The target is an Arm DNA-binding domain-containing protein from Gammaproteobacteria.

Target sequence: MAITDAWLRATQGKPYKGKPEVTHRDGLGVRVSPKGKITWIYRVIYLSKPIKMKLGEYPAMKMRDALRERDKKAELVMLGVDPRVGVNLS

Starting antibody Fv, numbered sequentially along each chain: VH: QVQLVQSGAEVKKPGASVKVSCKASGYTSNLPGVNWVRQAPGQGLEWMGNINLNSGNTNYNEKFKNRVTMTRDTSTSTVYMELSSLRSEDTAVYYCAREYKGIFPYWGQGTLVTVSS VL: DIVMTQSPDSLAVSLGERATINCKSSQSLYDSDSGRNDLTWYQQKPGQPPKLLIYWASRRLSGVPDRFSGSGSGTDFTLTISSLQAEDVAVYYCQNSYSLPLTFGGGTKVEIK

Computed backbone of the complex, before any changes:
């Protein structure tokens, strides 16, 4: 399960009939709209429940940037902190 | 903020038992694994075992399996480690640590247990 | 059990110079499901508990100075301090975070030369 730069370029901004969510690695993936809008998504278990959050949008946020943002959120989970900091002050 | 506060230093004779407590102040259920690691004076770190604070499940290092018991009290967010049949080589600082998938981001302050005749 | 072997046991380095600590595991710590190496580094100063520095072999915890870096994969790992500072005098431990029992290297004492 791997998203490539070539696939992102070919998909962005074009009619899209594939799966609405495509998984990459370690909770990182994308949501793709029918018009080819690509949104980076991070899925992780927090407080024993699956949660999902938007990291940013391709192409403004490239694969390298999305991986860095995923890693920042993963560290918060490791520290026992809600990775949605600033939106849900639990 | 996660903090781990351990019970105070203990002096024991050979053959006795010791029970060390570790209270998780500011605890969340997100990090339910609590591990015990000891360090003899001037020596390295030795993993003794763990307990899941939510389920109570334990895993013990085989070296200590017949002498160590870990328990928890969910109402106080406290775990306990009891080591029996103490010997002089059990003299060490005993740490509790919170675990995320084998990684220890939070450690207690340590509890010195001295075993002497 | 996974045996963790650190070298050297002690290391004296001049201020501002590079310190290199090696850690070898008896079995691979590579987790194919995650694509990560489950190797963790700690710093311990006298009278203190260990402090997390590096996890997943190369990921620096936020707040740890960028002079600390971890590298390696499989069975061979390295912690590098690119420009040693006085506050870096400590014992450094690697740890198998891959499987039970969790095991530690014997430690490397870093001193100012």
């Amino acid at each position: 399960m791997a998203i490539t730069d070539a696939w992102l370029r070919a998909t962005q901004g074009k009619p899209y009939k594939g799966k609405p969510e495509v998984t990459h690695r370690d909770g990182l993936g994308v949501r793709v709209s029918p018009k080819g809008k690509i949104t980076w998504i991070y899925r992780v278990i927090y407080l024993s429940k699956p949660i999902k959050m938007k990291l940013g949008e391709y192409p403004a946020m490239k694969m390298r940037d999305a991986l860095r943002e995923r890693d920042k959120k993963a560290e918060l989970v490791m520290l026992g902190v809600d990775p949605r900091v600033g939106v849900n002050l639990s | 903020q996660v903090q781990l506060v351990q019970s105070g230093a203990e002096v024991k004779k050979p053959g006795a038992s010791v029970k060390v407590s570790c209270k998780a102040s500011g605890y969340t259920s997100n990090l339910p694994g609590v591990n015990w690691v000891r360090q003899a004076p001037g020596q390295g770190l030795e993993w003794m075992g763990n307990i899941n604070l939510n389920s109570g499940n334990t895993n013990y290092n085989e070296k200590f399996k017949n002498r160590v018991t870990m328990t928890r009290d969910t109402s106080t967010s406290t775990v306990y480690m009891e080591l029996s049949s103490l010997r002089s080589e059990d003299t060490a600082v005993y740490y509790c640590a919170r675990e995320y998938k084998g990684i220890f981001p939070y450690w207690g302050q340590g509890t010195l247990v001295t075993v002497s005749s | 059990d996974i045996v963790m072997t650190q070298s050297p046991d002690s290391l004296a380095v001049s201020l501002g110079e590079r310190a290199t600590i090696n850690c070898k595991s008896s079995q691979s710590l590579y987790d194919s499901d995650s694509g990560r190496n489950d190797l963790t580094w700690y710093q311990q100063k006298p009278g203190q508990p260990p402090k997390l520095l590096i996890y997943w072999a190369s990921r620096r915890l936020s707040g740890v100075p960028d002079r600390f870096s971890g590298s390696g994969s499989g069975t061979d790992f390295t912690l590098t301090i690119s420009s040693l500072q006085a506050e870096d005098v400590a014992v450094y431990y690697c740890q198998n975070s891959y499987s039970l029992p969790l095991t530690f290297g014997g430690g490397t004492k870093v001193e100012i030369k």

All structures and outcomes here are computational predictions, and none has been tested experimentally.

The first step is heavy Y100R, in CDR-H3, where the tyrosine rests against V77 and M78 on a target helix. When Y100R is introduced into the parent sequence, predicted binding declines sharply. The variant cannot be placed on the target with confidence, so its contacts are unknown. V77 and M78 are nonpolar, and a flexible, charged arginine probably covers them much less well than an aromatic ring. The edit is dropped.

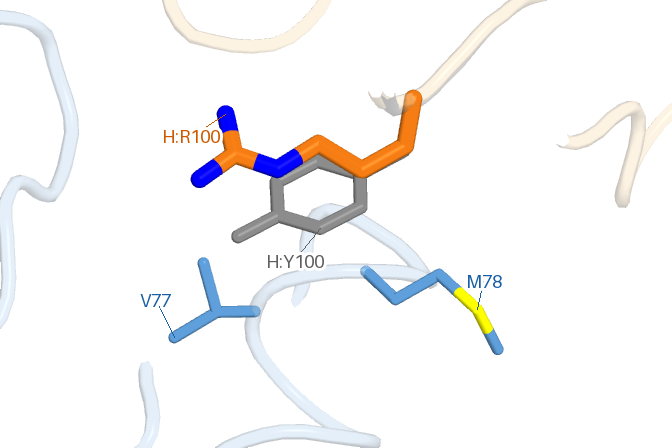
Heavy Y100R beside target V77 and M78, with the variant laid onto the parent's pose, the old side chain gray, the new one orange and the target's residues blue. Here and below, any dashes link polar atoms that lie close in one sampled model; the text counts only contacts that most of the models share.

Light Y55I changes a framework tyrosine that hydrogen-bonds to target E75 and lies against both E75 and M78. Modelled against the target, the variant shows a large loss in affinity. Again no reliable binding geometry emerges. Isoleucine is hydrophobic, but it is shorter and has no hydroxyl, so it likely cannot do the tyrosine's double job of covering a methionine and bonding to a carboxylate. Light Y55 stays.

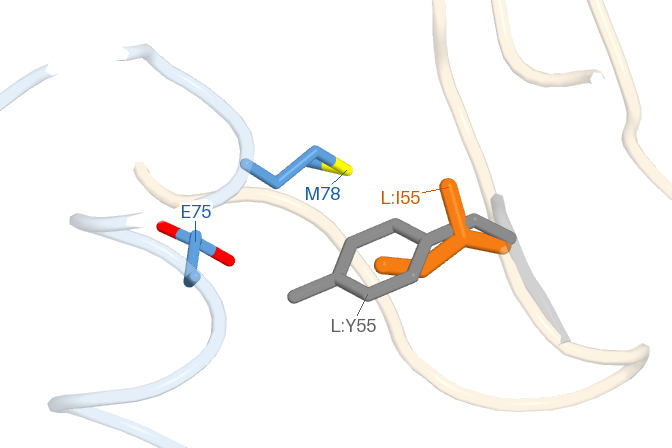
Light Y55I with target E75 and M78, the variant superimposed on the parent's pose.

The next step combines heavy Y100K/Y106T with light R59D. In the parent, heavy Y100 touches target V77 and M78, heavy Y106 sits against target L79 and hydrogen-bonds to its backbone, and light R59 in CDR-L2 meets target D71. Applied to the parent sequence, the combination is predicted to disfavor binding strongly. The model is unsure where this variant sits, and the blame cannot be divided. Each edit has a plausible cost: lysine brings charge to a nonpolar patch, threonine offers L79 less surface, and aspartate faces another acid. None is kept.

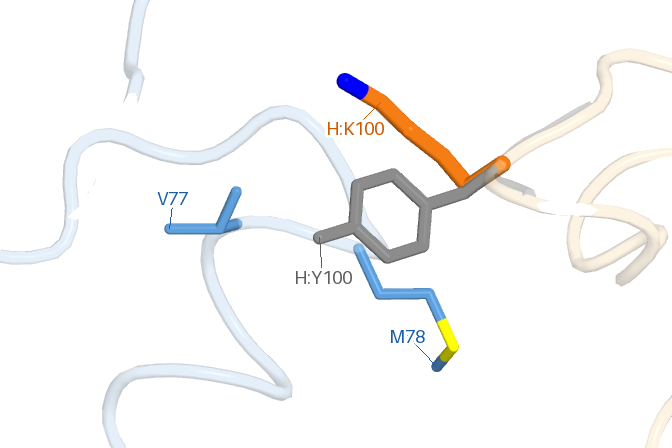
Heavy Y100K next to target V77 and M78, with the variant overlaid on the parent's pose.

Heavy N30D alters a CDR-H1 asparagine that touches target Y46, L47 and G80. The binder bearing N30D is predicted to perform like the parent sequence. The aspartate retains only the L47 contact, and heavy L31 leaves target G80. Meanwhile light R36 forms a salt bridge with target D71 but also comes near the like-charged target R70. These changes may offset each other, or the lost contacts may be worth little. The parent is unchanged.

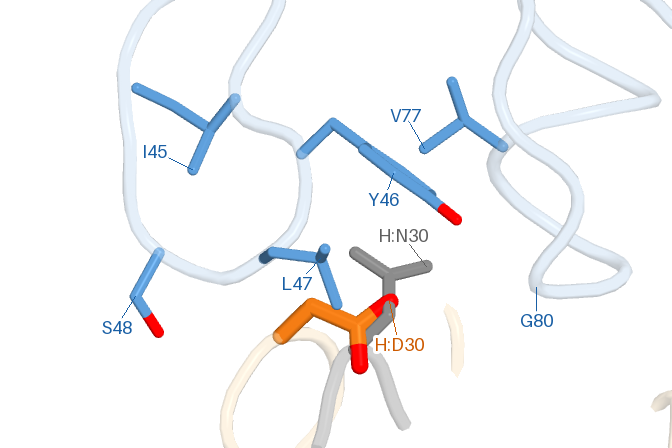
Heavy N30D among target I45, Y46, L47, S48, V77 and G80.

Heavy K101R/Y106F comes together with light S58A. Neither heavy K101 in CDR-H3 nor light S58 in CDR-L2 has a persistent contact with the target, while heavy Y106 has its contact and backbone hydrogen bond with target L79. This variant probably binds the target better, according to the prediction. Heavy R101 now forms a salt bridge with target D26, heavy F106 stays against L79 without the hydrogen bond, and light A58 remains out of contact. Heavy P105 also reaches target M78, light S34 reaches D26, and light R36 moves near target R70.

The new salt bridge is an attractive explanation, since arginine's broad charged group pairs well with a carboxylate, but the step does not isolate it. All three edits enter the parent sequence.

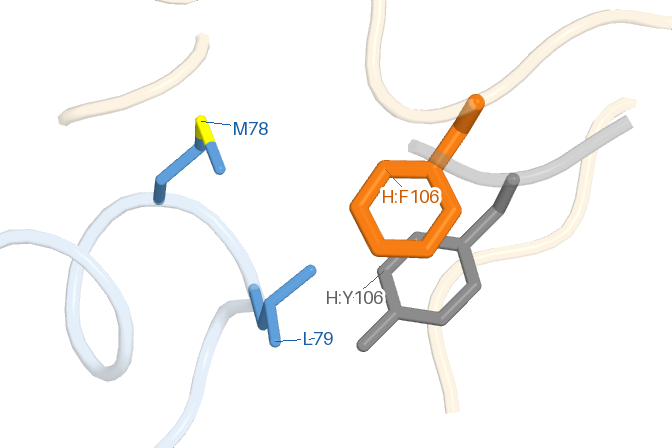
Heavy Y106F alongside target M78 and L79.

Heavy T28S/S29G is paired with light Y55N. In CDR-H1, heavy T28 makes no lasting contact and heavy S29 only grazes target L47 and S48, whereas light Y55 engages target E75 and M78. For this variant, we'd expect binding to be weaker than the parent's. Heavy S28 brushes L47, heavy G29 is out of contact, and light N55 loses E75 and hardly reaches M78. The missing tyrosine is the likeliest cause, in line with the isoleucine result, although the heavy edits may contribute. The set is discarded.

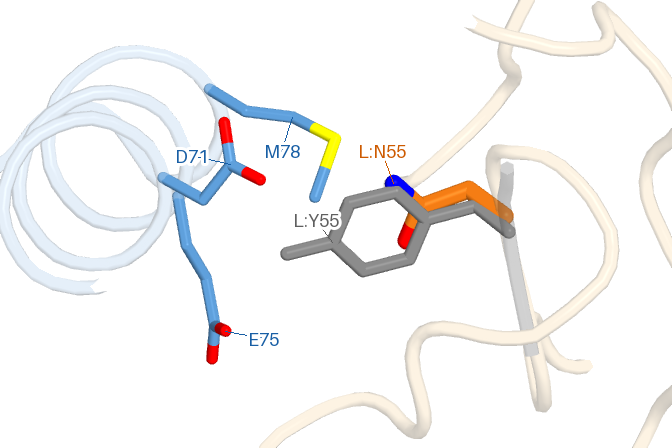
Light Y55N with target D71, E75 and M78.

Light S34T adds a methyl group to a CDR-L1 serine that lies against target D26. When S34T is introduced into the parent sequence, predicted binding improves. The threonine touches the same residue and nothing new appears elsewhere, so the contacts do not explain the gain. The branched side chain may fit more snugly or steady the loop. Light T34 is carried forward.

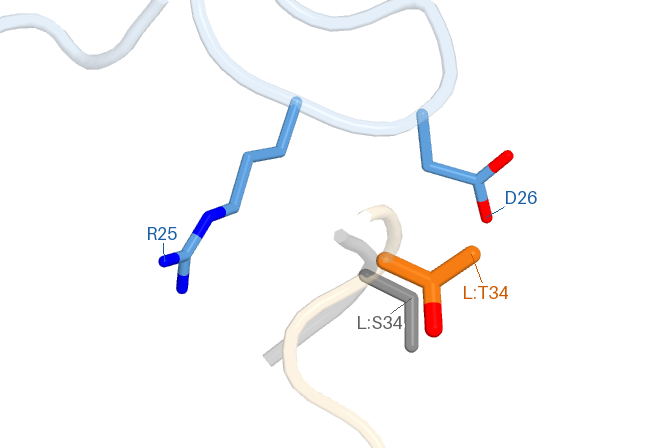
Light S34T near target R25 and D26.

Heavy S55N falls in CDR-H2, at a serine with no regular contact with the target. The variant shows essentially no change in computed affinity. The asparagine is also out of contact, which would explain why one small polar residue serves as well as another. A hydrogen bond appears between the backbone of light S32 and target R25, with no evident benefit. The edit is not adopted.

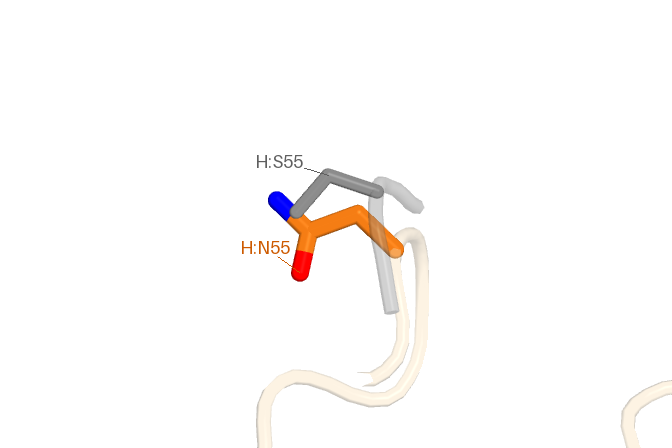
Heavy S55N, with no target residue close enough to be drawn.

Heavy Y100M is combined with light R36S/L61H. In the current parent, heavy Y100 touches target M78, and light L61 in CDR-L2 lies against target E75 and L79. Light R36 in CDR-L1 rests on target D26 and forms salt bridges with D26 and D71, close to target R70. Applied together, these edits are predicted to disfavor binding heavily. The modelled complex is too uncertain to read contacts from. Losing a ring, losing a positive charge and making a leucine site more polar could each hurt, and this step cannot separate them. The parent stands.

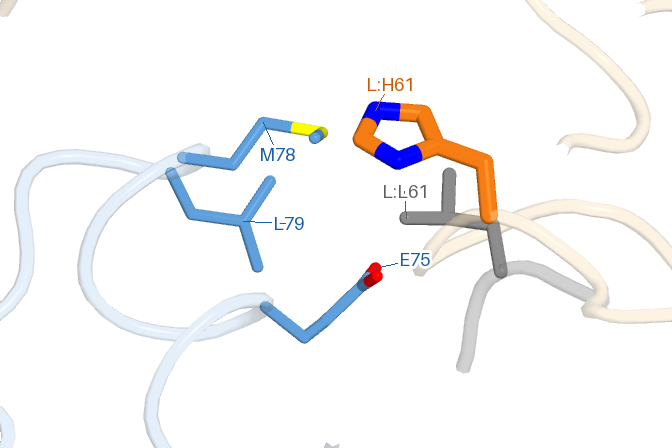
Light L61H beside target E75, M78 and L79.

Light R36S is then made alone, at the arginine that pairs with target D26 and D71. The binder bearing R36S is predicted to underperform the parent sequence by a wide margin. The serine holds no contact with the target, and the effects spread: light Y55 no longer lies against target E75, light W56 leaves D71, and light R59 trades its salt bridge with E75 for one with D71. Heavy N30 picks up target G80.

The arginine's reach and charge appear to anchor the light chain between the target's acids, outweighing any repulsion from R70. This edit could by itself account for the preceding result, though that does not clear the other two. Light R36 is retained.

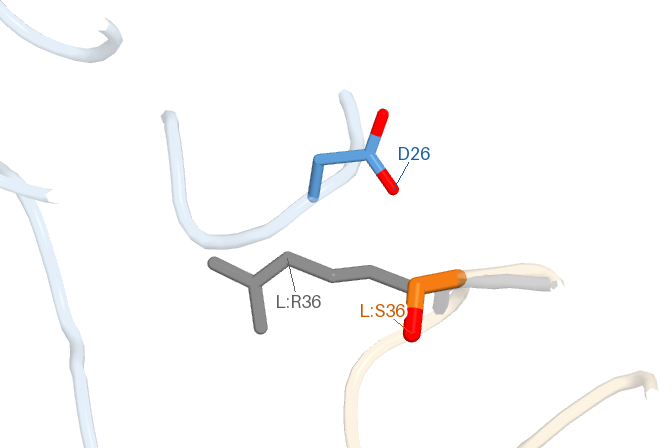
Light R36S and target D26, with the parent laid onto the variant's pose.

Heavy N30V/R101N is tried with light T34N. Beforehand, heavy N30 touches target Y46, heavy R101 forms its salt bridge with target D26, and light T34 lies against D26. The prediction is that this variant binds the target much worse. The binder shifts position, with heavy V30 only skimming target I45 and L47, and heavy N101 scarcely reaching D26. Light N34 hydrogen-bonds to D26 and R70, light D33 gains a salt bridge with target R25, and heavy Y100 meets target A74. However, light R36, R59 and L61 lose their close packing with D26, D71 and E75, respectively.

The new polar bonds apparently do not repay the lost heavy R101 salt bridge and the disturbed fit, although no single edit can be blamed. All three are dropped.

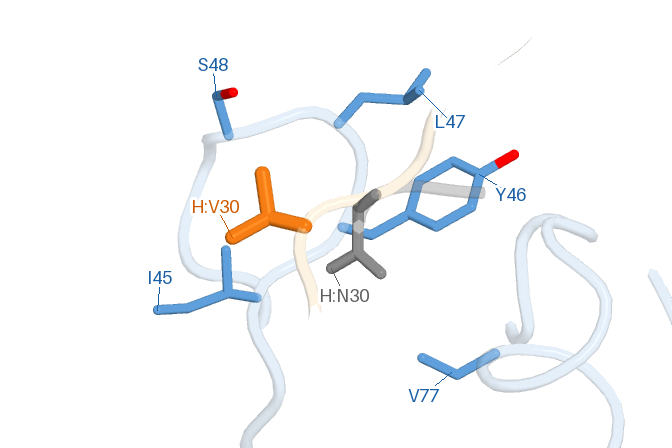
Heavy N30V among target I45, Y46, L47, S48 and V77.

Heavy G33I puts a branched side chain at a CDR-H1 glycine that does not engage the target. For the G33I variant, we'd expect binding to be on par with the parent's. The isoleucine does not engage it either, though heavy N30 gains a hydrogen bond to the backbone of target L47. There seems to be room for the extra bulk but nothing on the target for it to grip. The parent keeps its glycine.

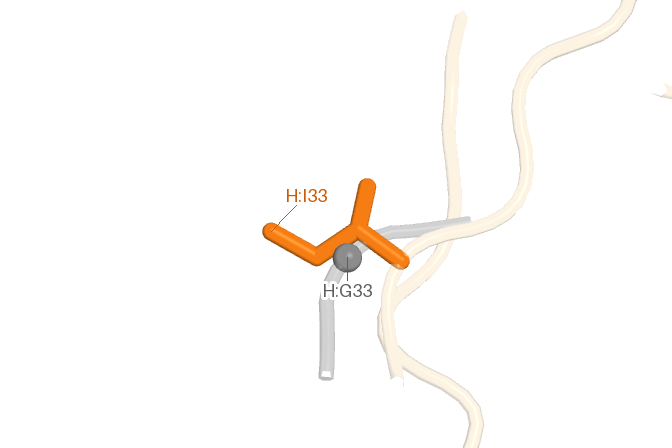
Heavy G33I, with no target residue near enough to show.

Light G35T changes another glycine, this one in CDR-L1 and in glancing contact with target R25. When G35T is introduced into the parent sequence, predicted binding falls steeply. The threonine only brushes target R25 and D26, and the neighboring light R36 no longer lies against D26. Glycine allows backbone shapes that are difficult for threonine, so it may be what lets this loop present the arginine properly. The edit is rejected.

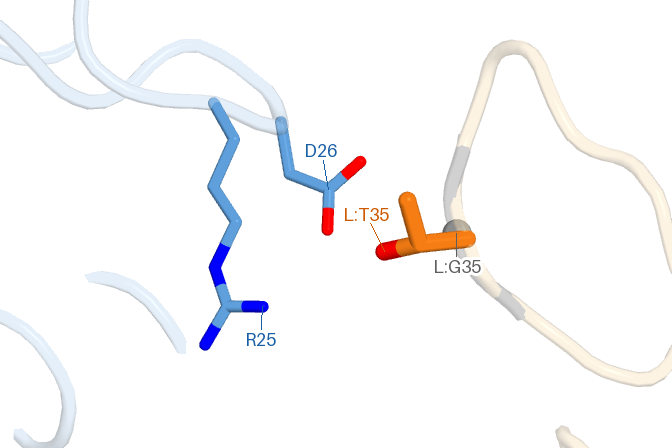
Light G35T with target R25 and D26, the parent superimposed on the variant's pose.

Light S32D, in the same loop, replaces a serine at the fringe of target R25. Modelled against the target, the variant shows no appreciable change in affinity. The aspartate remains just as marginal and forms no salt bridge. Opposite charges probably offer little unless the loop holds them together. Light S32 stays.

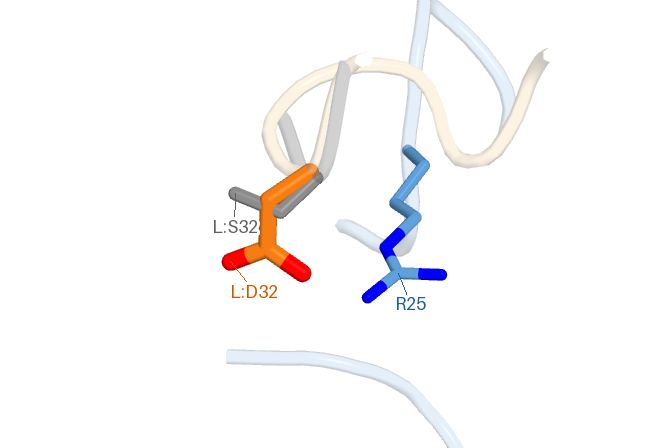
Light S32D near target R25.

Heavy F106R replaces the CDR-H3 ring that lies against target L79. Applied to the parent sequence, F106R is predicted to disfavor binding. The arginine makes only faint contact with L79, and light R36 loses its packing against target D26. A leucine offers nothing to a charged group, so the likely cost is lost hydrophobic contact. The edit is not kept.

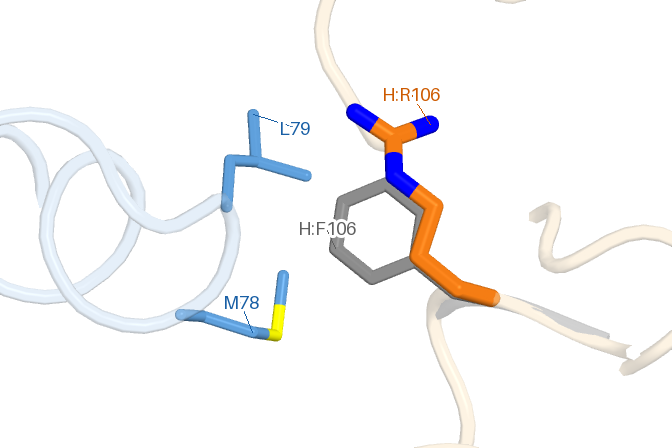
Heavy F106R beside target M78 and L79.

Heavy F106W puts a larger aromatic residue in place of the same phenylalanine at target L79. The binder bearing F106W is predicted to fall far short of the parent sequence. The tryptophan does lie against L79 and hydrogen-bonds to its backbone, while heavy N30 and L31 gain target G80 and heavy Y100 gains target V77. On the other side, light W56 leaves target D71 and light R59 loses its salt bridge with target E75. The bigger ring may tilt the binder toward its heavy chain at the light chain's expense, though the contacts alone do not explain so large a drop. Heavy F106 remains.

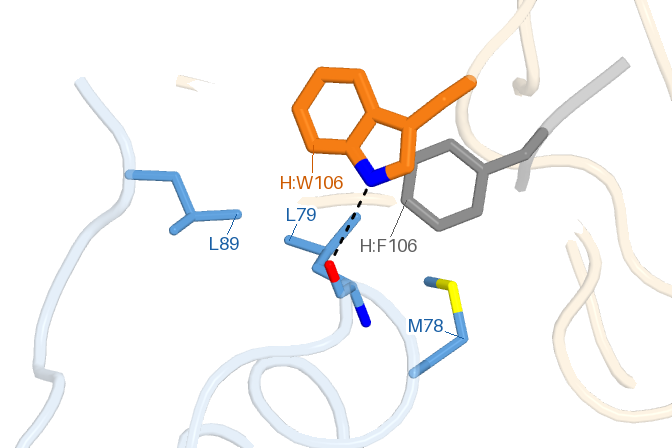
Heavy F106W with target M78, L79 and L89.

Light Y98R is in CDR-L3, where the tyrosine has no sustained contact with the target. The Y98R variant probably binds the target better, as modelled. The arginine makes no contact either. The backbone of light S32 hydrogen-bonds to target R25, but that bond also appeared with heavy S55N and brought no gain, so the contacts leave this result unexplained. An indirect effect on loop shape or overall charge is possible. Light R98 joins the parent sequence.

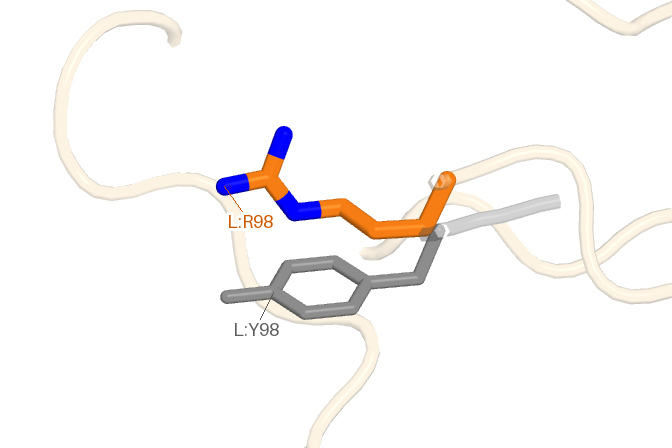
Light Y98R, with no target residue within drawing range.

Heavy N30T/L31G/F106Y changes residues that now touch target L47, M78 and L79, respectively. For this variant, we'd expect weaker binding than the parent's. Heavy T30 only grazes L47, and heavy G31 gives up M78 for a slight contact with target S48. Heavy Y106 stays against L79 and restores the backbone hydrogen bond. Thinner CDR-H1 packing is a plausible cause, but the tyrosine's share cannot be separated out. These edits are dropped.

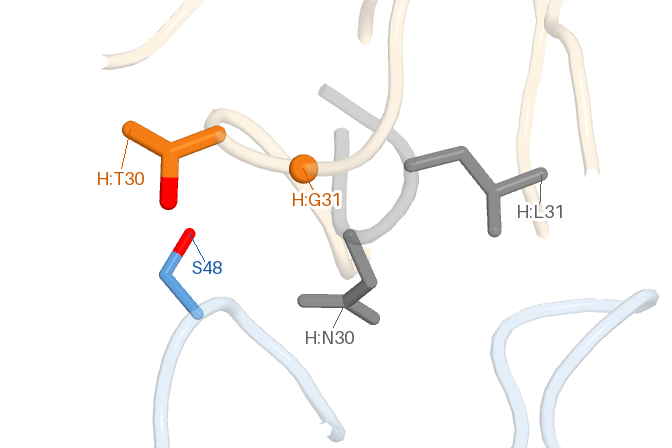
Heavy N30T/L31G near target S48, with the parent overlaid on the variant's pose.

The best design overall carries heavy K101R/Y106F and light S34T/S58A/Y98R. Its interface is modelled with confidence, and it is predicted to bind far better than the starting Fv.

Final sequence: VH: QVQLVQSGAEVKKPGASVKVSCKASGYTSNLPGVNWVRQAPGQGLEWMGNINLNSGNTNYNEKFKNRVTMTRDTSTSTVYMELSSLRSEDTAVYYCAREYRGIFPFWGQGTLVTVSS VL: DIVMTQSPDSLAVSLGERATINCKSSQSLYDSDTGRNDLTWYQQKPGQPPKLLIYWAARRLSGVPDRFSGSGSGTDFTLTISSLQAEDVAVYYCQNSRSLPLTFGGGTKVEIK

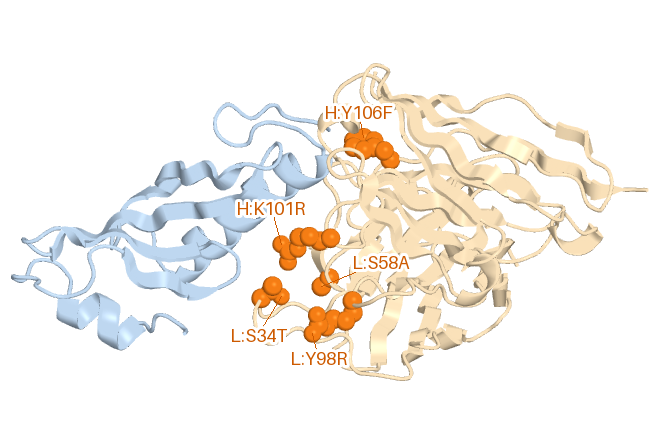
The whole final complex, with the target pale blue, the binder pale orange and the side chains that differ from the start as orange spheres.

The predictions favor a binder that covers the nonpolar patch at target V77, M78 and L79 with hydrophobic side chains. Heavy Y100 lies over V77 and M78, and heavy L31, I103 and P105 and light L52 gather around M78. At L79 the favored residue is heavy F106, with both arginine and tryptophan predicted to bind less well. Light Y55 suits the boundary between M78 and E75 by supplying both a ring and a hydroxyl, while light L61 and S62 add packing and hydrogen bonds around E75.

The target's acids favor long, positively charged partners: heavy R101 at D26, light R36 at D26 and D71, and light R59 at E75. Of these, only light R36 is tested by removing it alone, and its predicted contribution is large. Next to it, the predictions prefer threonine at light 34 and glycine at light 35. They also favor arginine at light 98, for no visible reason, while the edits at heavy 30, 33 and 55 and light 32 make little difference when tried singly.

The predictions argue against placing charge on the nonpolar patch, shortening light Y55 or R36, and replacing light G35 with a branched residue. They also give little reward for an extra hydrogen bond when it comes at the cost of the light chain's fit against target D26, D71 and E75.